# Tuning a minibinder against a Rhodobacterales cupin

The target is a cupin type-2 domain-containing protein from Rhodobacterales.

Target sequence: MILPNESVPAQTGKSSYPDPFNLGEGHFIYRAFGDVGGLTQFGVSLQTLQPGRQSSQMHWHTEEDEFMLMIHGTLTVVENGVETVVGAGDACCWKAGDTTAHTLRNNSDAPATYLVVGTRAADDVCHYPGLDMLATPQGFTHLNGTPYPKKGDDT

Starting binder: MMNPSAKGAFRWLAKQKAPDLTDEEIEEALEEFEEEAEERGLDLEGFDFDLPHQAATYFNFMMDPEEFDEIFEEVLEEARER

Folding the sequences together gives this model.
């Protein structure tokens, strides 16, 4: 299936993390090529991170591989607090079970565009070192397993 | 109206929960789910991409889990009966 560029809408990023970890909205724009194309075994999207913003909390996955390829602009890749500047053509691989926590920061004054690919696994757990949060198949929890309040749970 | 990534999350979760369904049956279930969501006034337009691959986390956090489970199981079962 060929996806014409104009058939994949640009959408505003909106954080799903429970408070106090929520990053708000508009920190990135994404175009979900894989989902529009009906792919299910992995996600693939083209993302544009705004100046001064961060893509996610520092995290790693137990069961999902992640891949990023820089397309345009400059990003700072943060791995366990170590910052590395990357540009067009540079890539990152984070294997499932690798405990290297990572995120992307745009420390420049211009938007940066990159391709993100991630595998999907029913039993994945995402860890956020230093935060009292896990992302599990059951939802977001505290480290002790207690669920965070779900949207609409605050009578 | 569900955004494309909410639809992708649905498809992945449907394949996990009902691996016996064909892709066509999953698309029928998705259409029915979208209609039910619209009728109930559920806001699934703002899909979050902090981590684009956590479909189960999304639905179980962004919706009432009992309401989601009821609609989800119903649309999958209806698709099987076709």
């Amino acid at each position: 299936m060929i996806l014409p560029n104009e058939s994949v809408p640009a959408q505003t990023g909106k954080s799903s993390y429970p408070d106090p970890f929520n990053l708000g909205e508009g920190h990135f724009i994404y175009r979900a090529f894989g989902d529009v194309g009906g792919l299910t075994q992995f996600g693939v999207s083209l993302q544009t991170l705004q100046p001064g913003r961060q893509s996610s909390q520092m995290h790693w996955h137990t069961e999902e591989d992640e891949f990023m390829l820089m397309i345009h602009g400059t990003l700072t890749v943060v791995e366990n607090g170590v910052e590395t500047v990357v540009g067009a053509g540079d890539a990152c691989c984070w294997k499932a079970g690798d405990t290297t926590a990572h995120t992307l920061r745009n420390n420049s004054d211009a938007p940066a565009t990159y391709l993100v690919v991630g595998t999907r696994a029913a039993d994945d757990v995402c860890h956020y070192p230093g935060l009292d949060m896990l992302a599990t198949p059951q939802g977001f929890t505290h480290l002790n397993g207690t669920p965070y309040p779900k949207k609409g749970d605050d009578t | 109206m569900m955004n494309p990534s909410a639809k992708g999350a649905f498809r992945w979760l449907a394949k996990q929960k009902a691996p016996d369904l064909t892709d066509e049956e999953i698309e029928e279930a998705l259409e029915e789910f979208e209609e039910e969501a619209e009728e109930r006034g559920l806001d699934l337009e703002g899909f979050d991409f902090d981590l684009p691959h956590q479909a189960a986390t999304y639905f179980n956090f962004m919706m009432d889990p009992e309401e989601f489970d009821e609609i989800f199981e119903e649309v999958l079962e209806e698709a099987r009966e076709r």

Every structure and binding effect here is computed, not measured.

## 1. P4K+H53Y+F61M

Binder Pro4 rests on target Gln11 and Val36, binder His53 on target Gly43 and Gly118, and binder Phe61 on target Pro18, Phe140 and Lys150. Due to these swaps, the predicted interaction is undermined. No reliable pose emerges, perhaps because three packing sites change shape at once. The starting binder remains the working design.

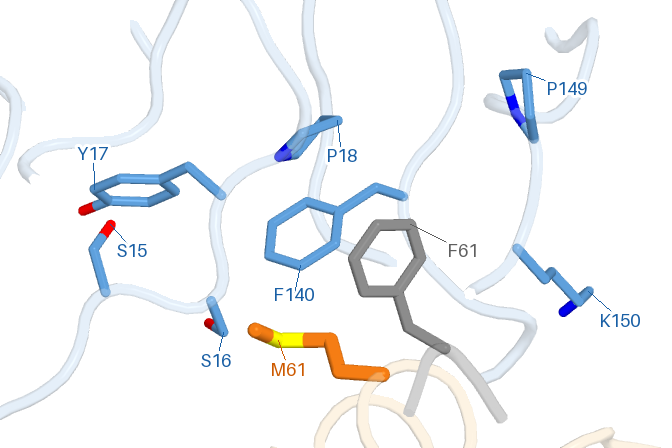
F61M overlaid on the earlier pose near target Pro18, Phe140 and Lys150, with the old side chain gray, the new orange and target residues blue. These views use one predicted model apiece and draw its polar contacts as dashes; the discussion ignores those that don't recur across predictions.

## 2. N3Y+T57N+N60F

Binder Asn3 touches target Gln11, while binder Thr57 and Asn60 hydrogen-bond to the target backbone at Thr136 and Pro137. This mutant is expected to bind less avidly than the working design and is dropped. Its placement is uncertain, but phenylalanine cannot replace asparagine's side-chain hydrogen bond, which may contribute.

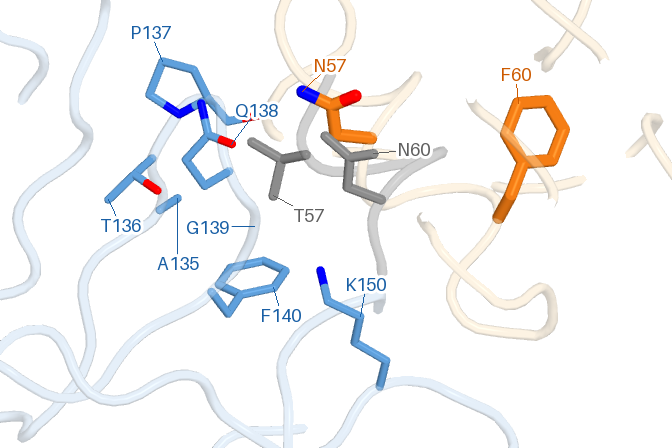
T57N+N60F overlaid on the earlier pose beside target Thr136, Pro137 and Phe140.

## 3. G8A+D48N+M63W

Binder Gly8 grazes target Asp35 and Arg120, binder Asp48 lies against target Lys14, and binder Met63 has no steady partner. Introducing these swaps decreases predicted affinity, so none is kept. With no dependable pose, the cause is unclear.

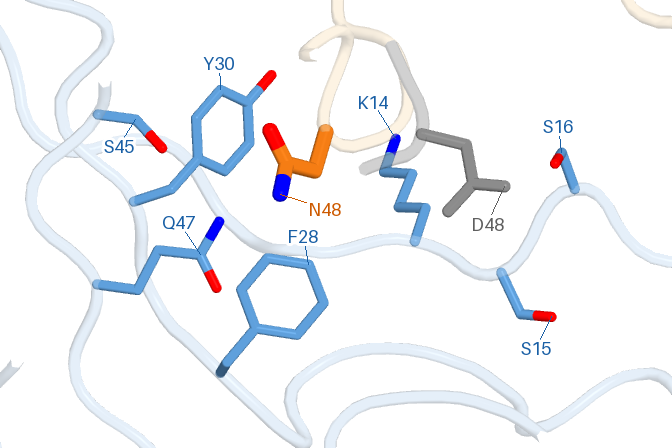
D48N near target Lys14, Phe28 and Tyr30.

## 4. A55V+M62Y

Binder Ala55 makes no lasting contact, and binder Met62 leans on target Lys151. For this variant, predicted affinity rises, making it the working design.

Binder Tyr62 keeps the lysine contact and Val55 reaches target Arg120. Nearby, binder Pro52 gains target Val116 and binder His53 gains target Glu64 and Glu66. The extra packing probably outweighs a lost hydrogen bond from binder Ser5 to target Asp35.

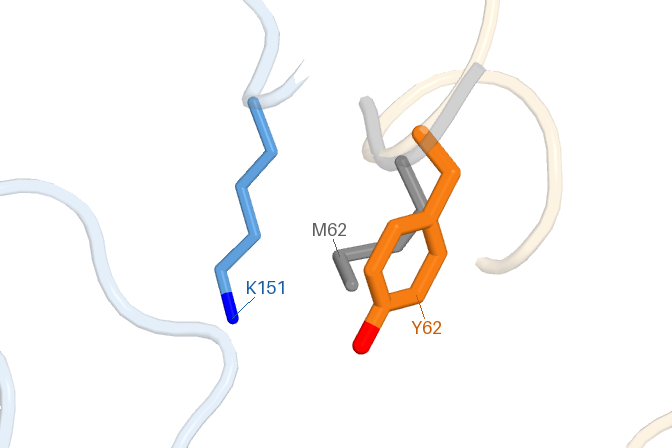
M62Y beside target Lys151.

## 5. H53K+Q54R+A56V

Binder His53 hydrogen-bonds to target His61, Glu64 and Glu66. Binder Gln54 also touches that histidine, and binder Ala56 brushes target Pro137. Due to these swaps, the modelled interaction is undermined, and the working design stands.

The pose shifts. Binder Val56 finds target Ala121 and Ala122, but both new basic side chains barely engage. Positive charge near glutamates is apparently no substitute for a well-placed hydrogen-bond network.

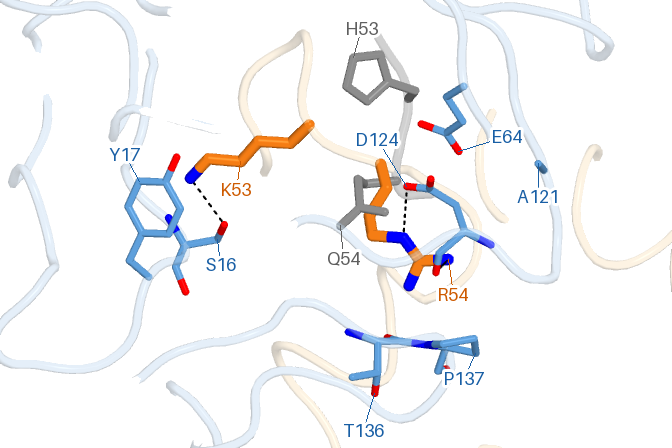
H53K+Q54R near target Ser16, Tyr17, Glu64 and Ala121.

## 6. G8V+A56H+P65E

Binder Gly8 skims target Asp35 and Arg120, binder Ala56 target Pro137, and binder Pro65 target Lys150. This mutant is predicted to bind about as well as the working design, which stays.

In a shifted pose, binder Val8 meets target Asp35 and binder His56 meets target Ala122, while binder Glu65 finds no partner. Binder Pro4, Arg11 and Trp12 each lose a contact, so gains and losses seem to cancel.

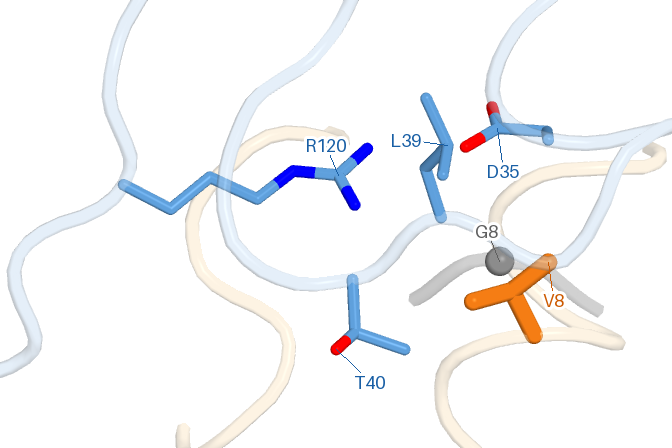
G8V near target Asp35, Thr40 and Arg120.

## 7. G46S+D50N+P52A

Binder Gly46 lightly touches target Lys14, as binder Asp50 does target Tyr17, His59 and His61. Binder Pro52 sits on target Gly43 and Val116, its backbone bonded to target Arg120. Introducing these swaps sharply decreases predicted affinity, and they are discarded.

No trustworthy pose results. Glycine permits unusual backbone turns and proline restricts them, so replacing both may reshape this binder loop.

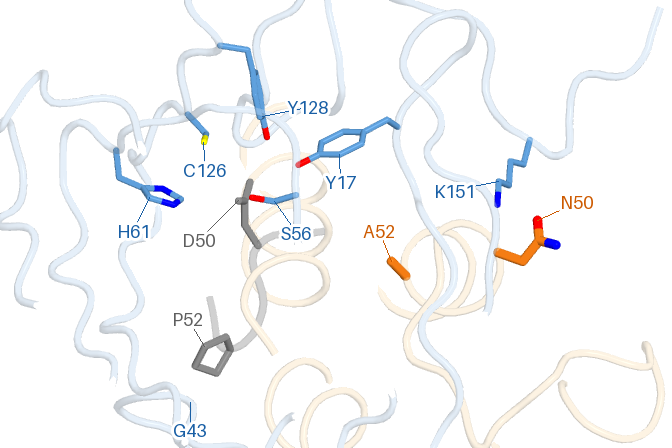
D50N+P52A overlaid on the earlier pose near target Tyr17, Gly43 and His61.

## 8. F47D+D48V+F49P

Binder Phe47 contacts target Lys14, binder Asp48 target Tyr30, and binder Phe49 target Ser16 and Phe140. For this variant, computed affinity rises, and it becomes the working design.

The binder repositions. Its Val48 packs on target Gln11 and forms backbone hydrogen bonds with target Thr12 and Lys14. Valine favors extended backbones, which may suit pairing with this target strand. Binder Pro49 makes only light contact, and binder Asp47 keeps target Lys14 but lies near the like-charged target Glu25.

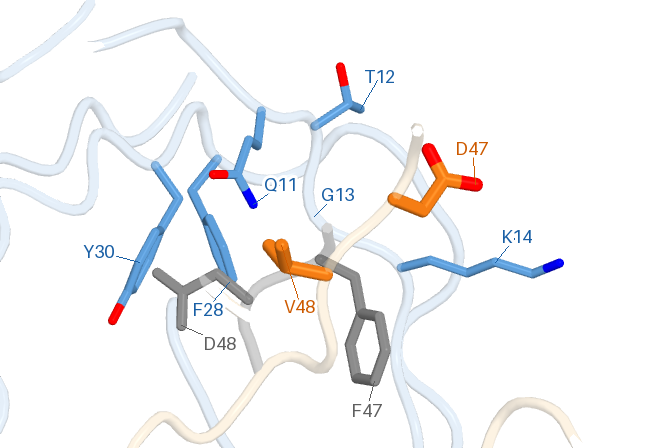
F47D+D48V, with the old binder overlaid on the new pose, beside target Gln11, Thr12 and Lys14.

## 9. R11F+K15R

Binder Arg11 hydrogen-bonds to the backbone of target Asp35, and binder Lys15 rests on target Thr40. This mutant is expected to bind far less avidly than the working design and is set aside. No convincing pose is found. Phenylalanine cannot make arginine's hydrogen bond, though either swap could be responsible.

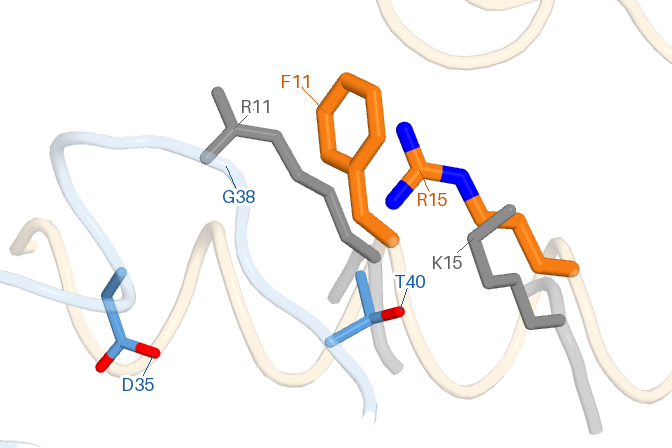
R11F+K15R near target Asp35, Gly38 and Thr40.

## 10. L51A+F61Y

Binder Leu51 packs against target Tyr17, and binder Phe61 against target Lys14, Ser16 and Lys151. Introducing this pair greatly decreases predicted affinity, so neither is kept.

Binder Tyr61 still engages target Ser16, Phe140 and Lys151, whereas binder Ala51 merely grazes target Ser16. Lost hydrophobic bulk at binder position 51 is the likelier cause.

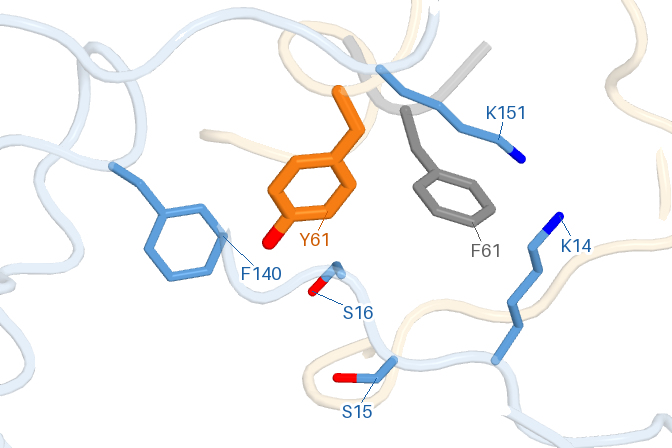
F61Y among target Ser16, Phe140 and Lys151.

## 11. P4A+D47Y+F68A

Binder Pro4 nestles against target Pro9, Gln11 and Val36, binder Asp47 touches target Lys14, and binder Phe68 has no steady target contact. For this variant, predicted affinity falls steeply, and the working design stays. The pose is unresolved. Trimming the proline may cost packing, and trimming the phenylalanine may loosen the binder's own fold.

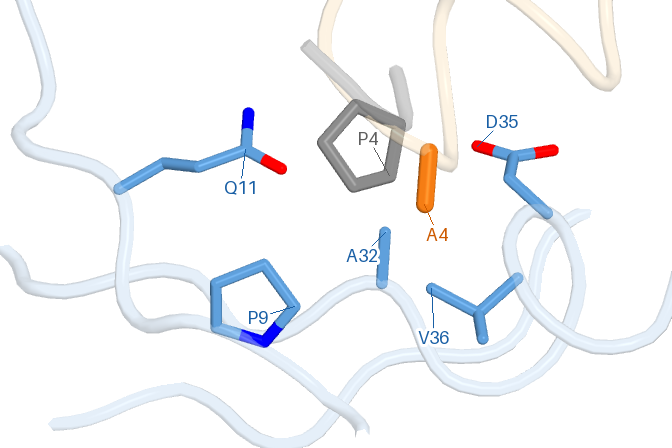
P4A overlaid on the earlier pose near target Pro9, Gln11 and Val36.

## 12. S5A+H53R

Binder Ser5 hydrogen-bonds to target Gln11, and binder His53 lies against target His61. Due to these swaps, the predicted interaction is severely undermined, and the variant is dropped.

Both new side chains make only glancing contact, and binder Asp50 loses its hydrogen bonds to target Ser16. The long arginine may fit poorly and displace the surrounding loop.

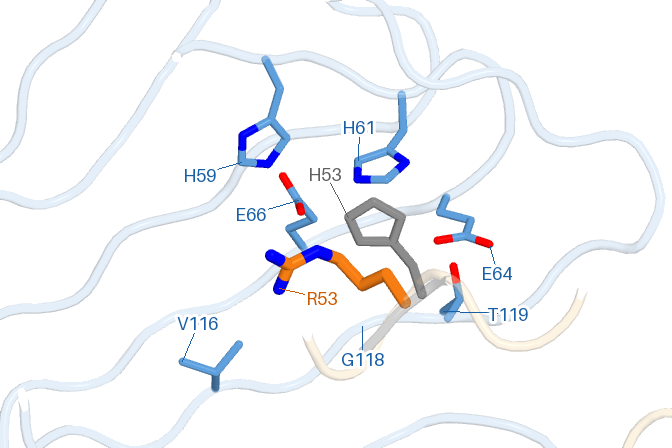
H53R near target His61, Glu64 and Val116.

## 13. N3F+S5K+D64P

Binder Asn3 and Ser5 both engage target Gln11, while binder Asp64 sits near the like-charged target Asp153. This mutant is predicted to bind far less avidly than the working design and goes no further. No credible pose shows why, though two larger side chains might crowd the target glutamine.

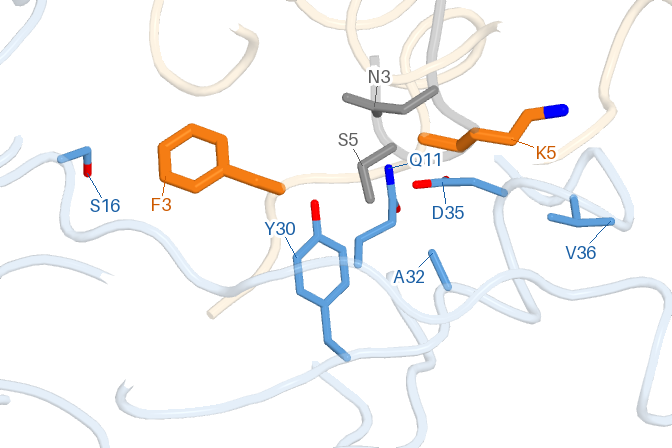
N3F+S5K near target Gln11, Tyr30 and Asp35.

## 14. S5A+V55A+T57K

Binder Ser5 bonds to target Gln11, binder Val55 touches target Arg120, and binder Thr57 lies on target Gln138 and Gly139. Introducing these swaps increases predicted affinity, giving a new working design.

Binder Lys57 forms a salt bridge with target Asp124 and packs on target Ala135 and Thr136, plausibly driving the gain. Binder Ala55 retains the arginine contact, while Ala5 gives up its hydrogen bond. Since S5A is tolerated here, H53R looks the likelier problem in variant 12.

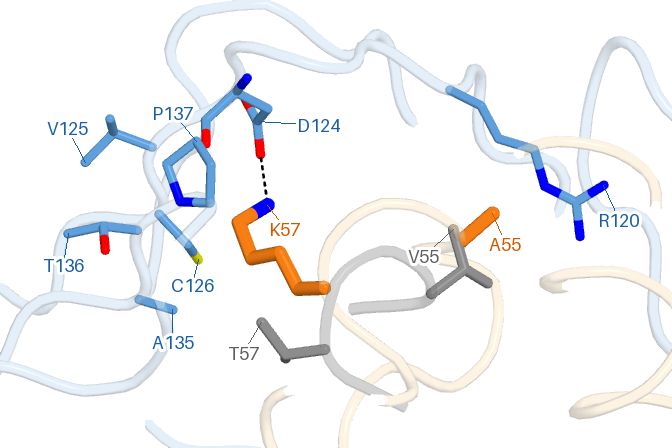
V55A+T57K near target Arg120, Asp124 and Thr136.

## 15. P49F+L51S

Binder Pro49 brushes target Lys14, Ser16 and Phe28, and binder Leu51 now rests on target Ser56 and His59. For this variant, predicted affinity falls, so the working design is retained.

Binder Phe49 adds no real packing, Ser51 barely reaches the target, and Val48 loses its backbone bond to target Thr12. As in variant 10, a small residue at binder position 51 seems to leave space unfilled.

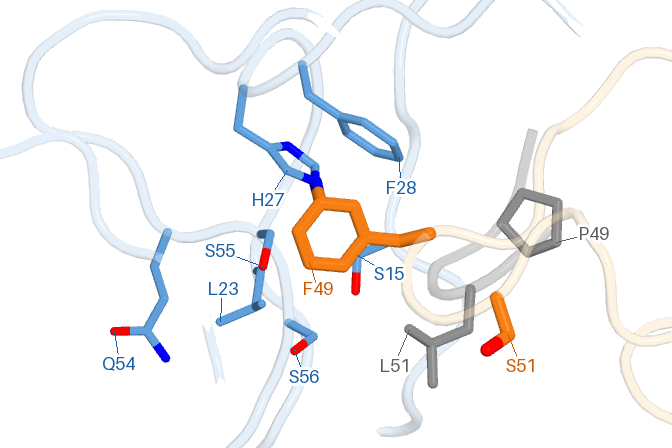
P49F+L51S near target Ser15, Phe28 and Ser56.

## 16. D47N+L51M+N60S

Binder Asp47 touches target Lys14 near target Glu25, and binder Leu51 contacts target Ser56 and His59. Binder Asn60 hydrogen-bonds to the backbone of target Pro137. Due to these swaps, the predicted interaction is reinforced, and all three are kept.

Binder Asn47 removes the like-charge pairing, the longer Met51 additionally reaches target His61 and Tyr128, and binder Ser60 bonds to the backbone of target Gly139. Binder Asp43 also gains a salt bridge with target Lys14. Any of these could contribute.

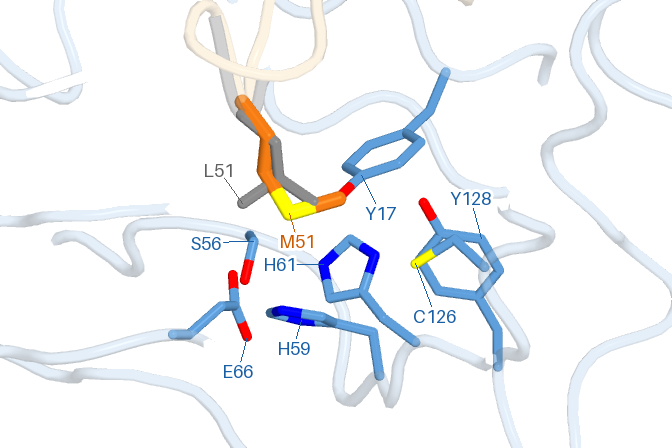
L51M among target Ser56, His59, His61 and Tyr128.

## The resulting design

Variant 16 is the best overall, with a confidently modelled interface and far stronger predicted binding than the start. It carries S5A+F47N+D48V+F49P+L51M+T57K+N60S+M62Y.

Final binder: MMNPAAKGAFRWLAKQKAPDLTDEEIEEALEEFEEEAEERGLDLEGNVPDMPHQAAKYFSFYMDPEEFDEIFEEVLEEARER

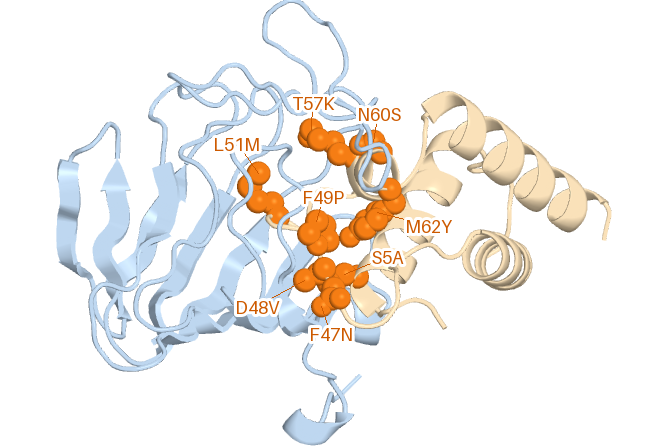
The final complex, with the target pale blue, the binder pale orange and changed side chains as orange spheres.

## What this target wants

Swaps always come in groups, so preferences at single positions are inferences.

The predictions favor a binder loop that pairs with the target backbone at Thr12 and Lys14, using Gly46 and Val48, with neutral Asn47 between them. Binder Asp50 supplies hydrogen bonds to target Ser15, Ser16 and His27. Position 51 suits a long hydrophobic side chain reaching target His59, His61 and Tyr128, followed by Pro52 against target Phe28 and Tyr30, and by His53 against target Gly118.

In the next binder helix, the models favor lysine at 57 opposite target Asp124, a small hydrogen-bonding residue at 60, and Phe61 against target Phe140. Binder Pro4 and Trp12 add packing on target Val36 and Arg120, respectively.

The predictions argue against shrinking binder position 51, replacing His53 with lysine, arginine or tyrosine, stripping the prolines at 4 and 52, or putting aromatic bulk at 3, 11 or 60.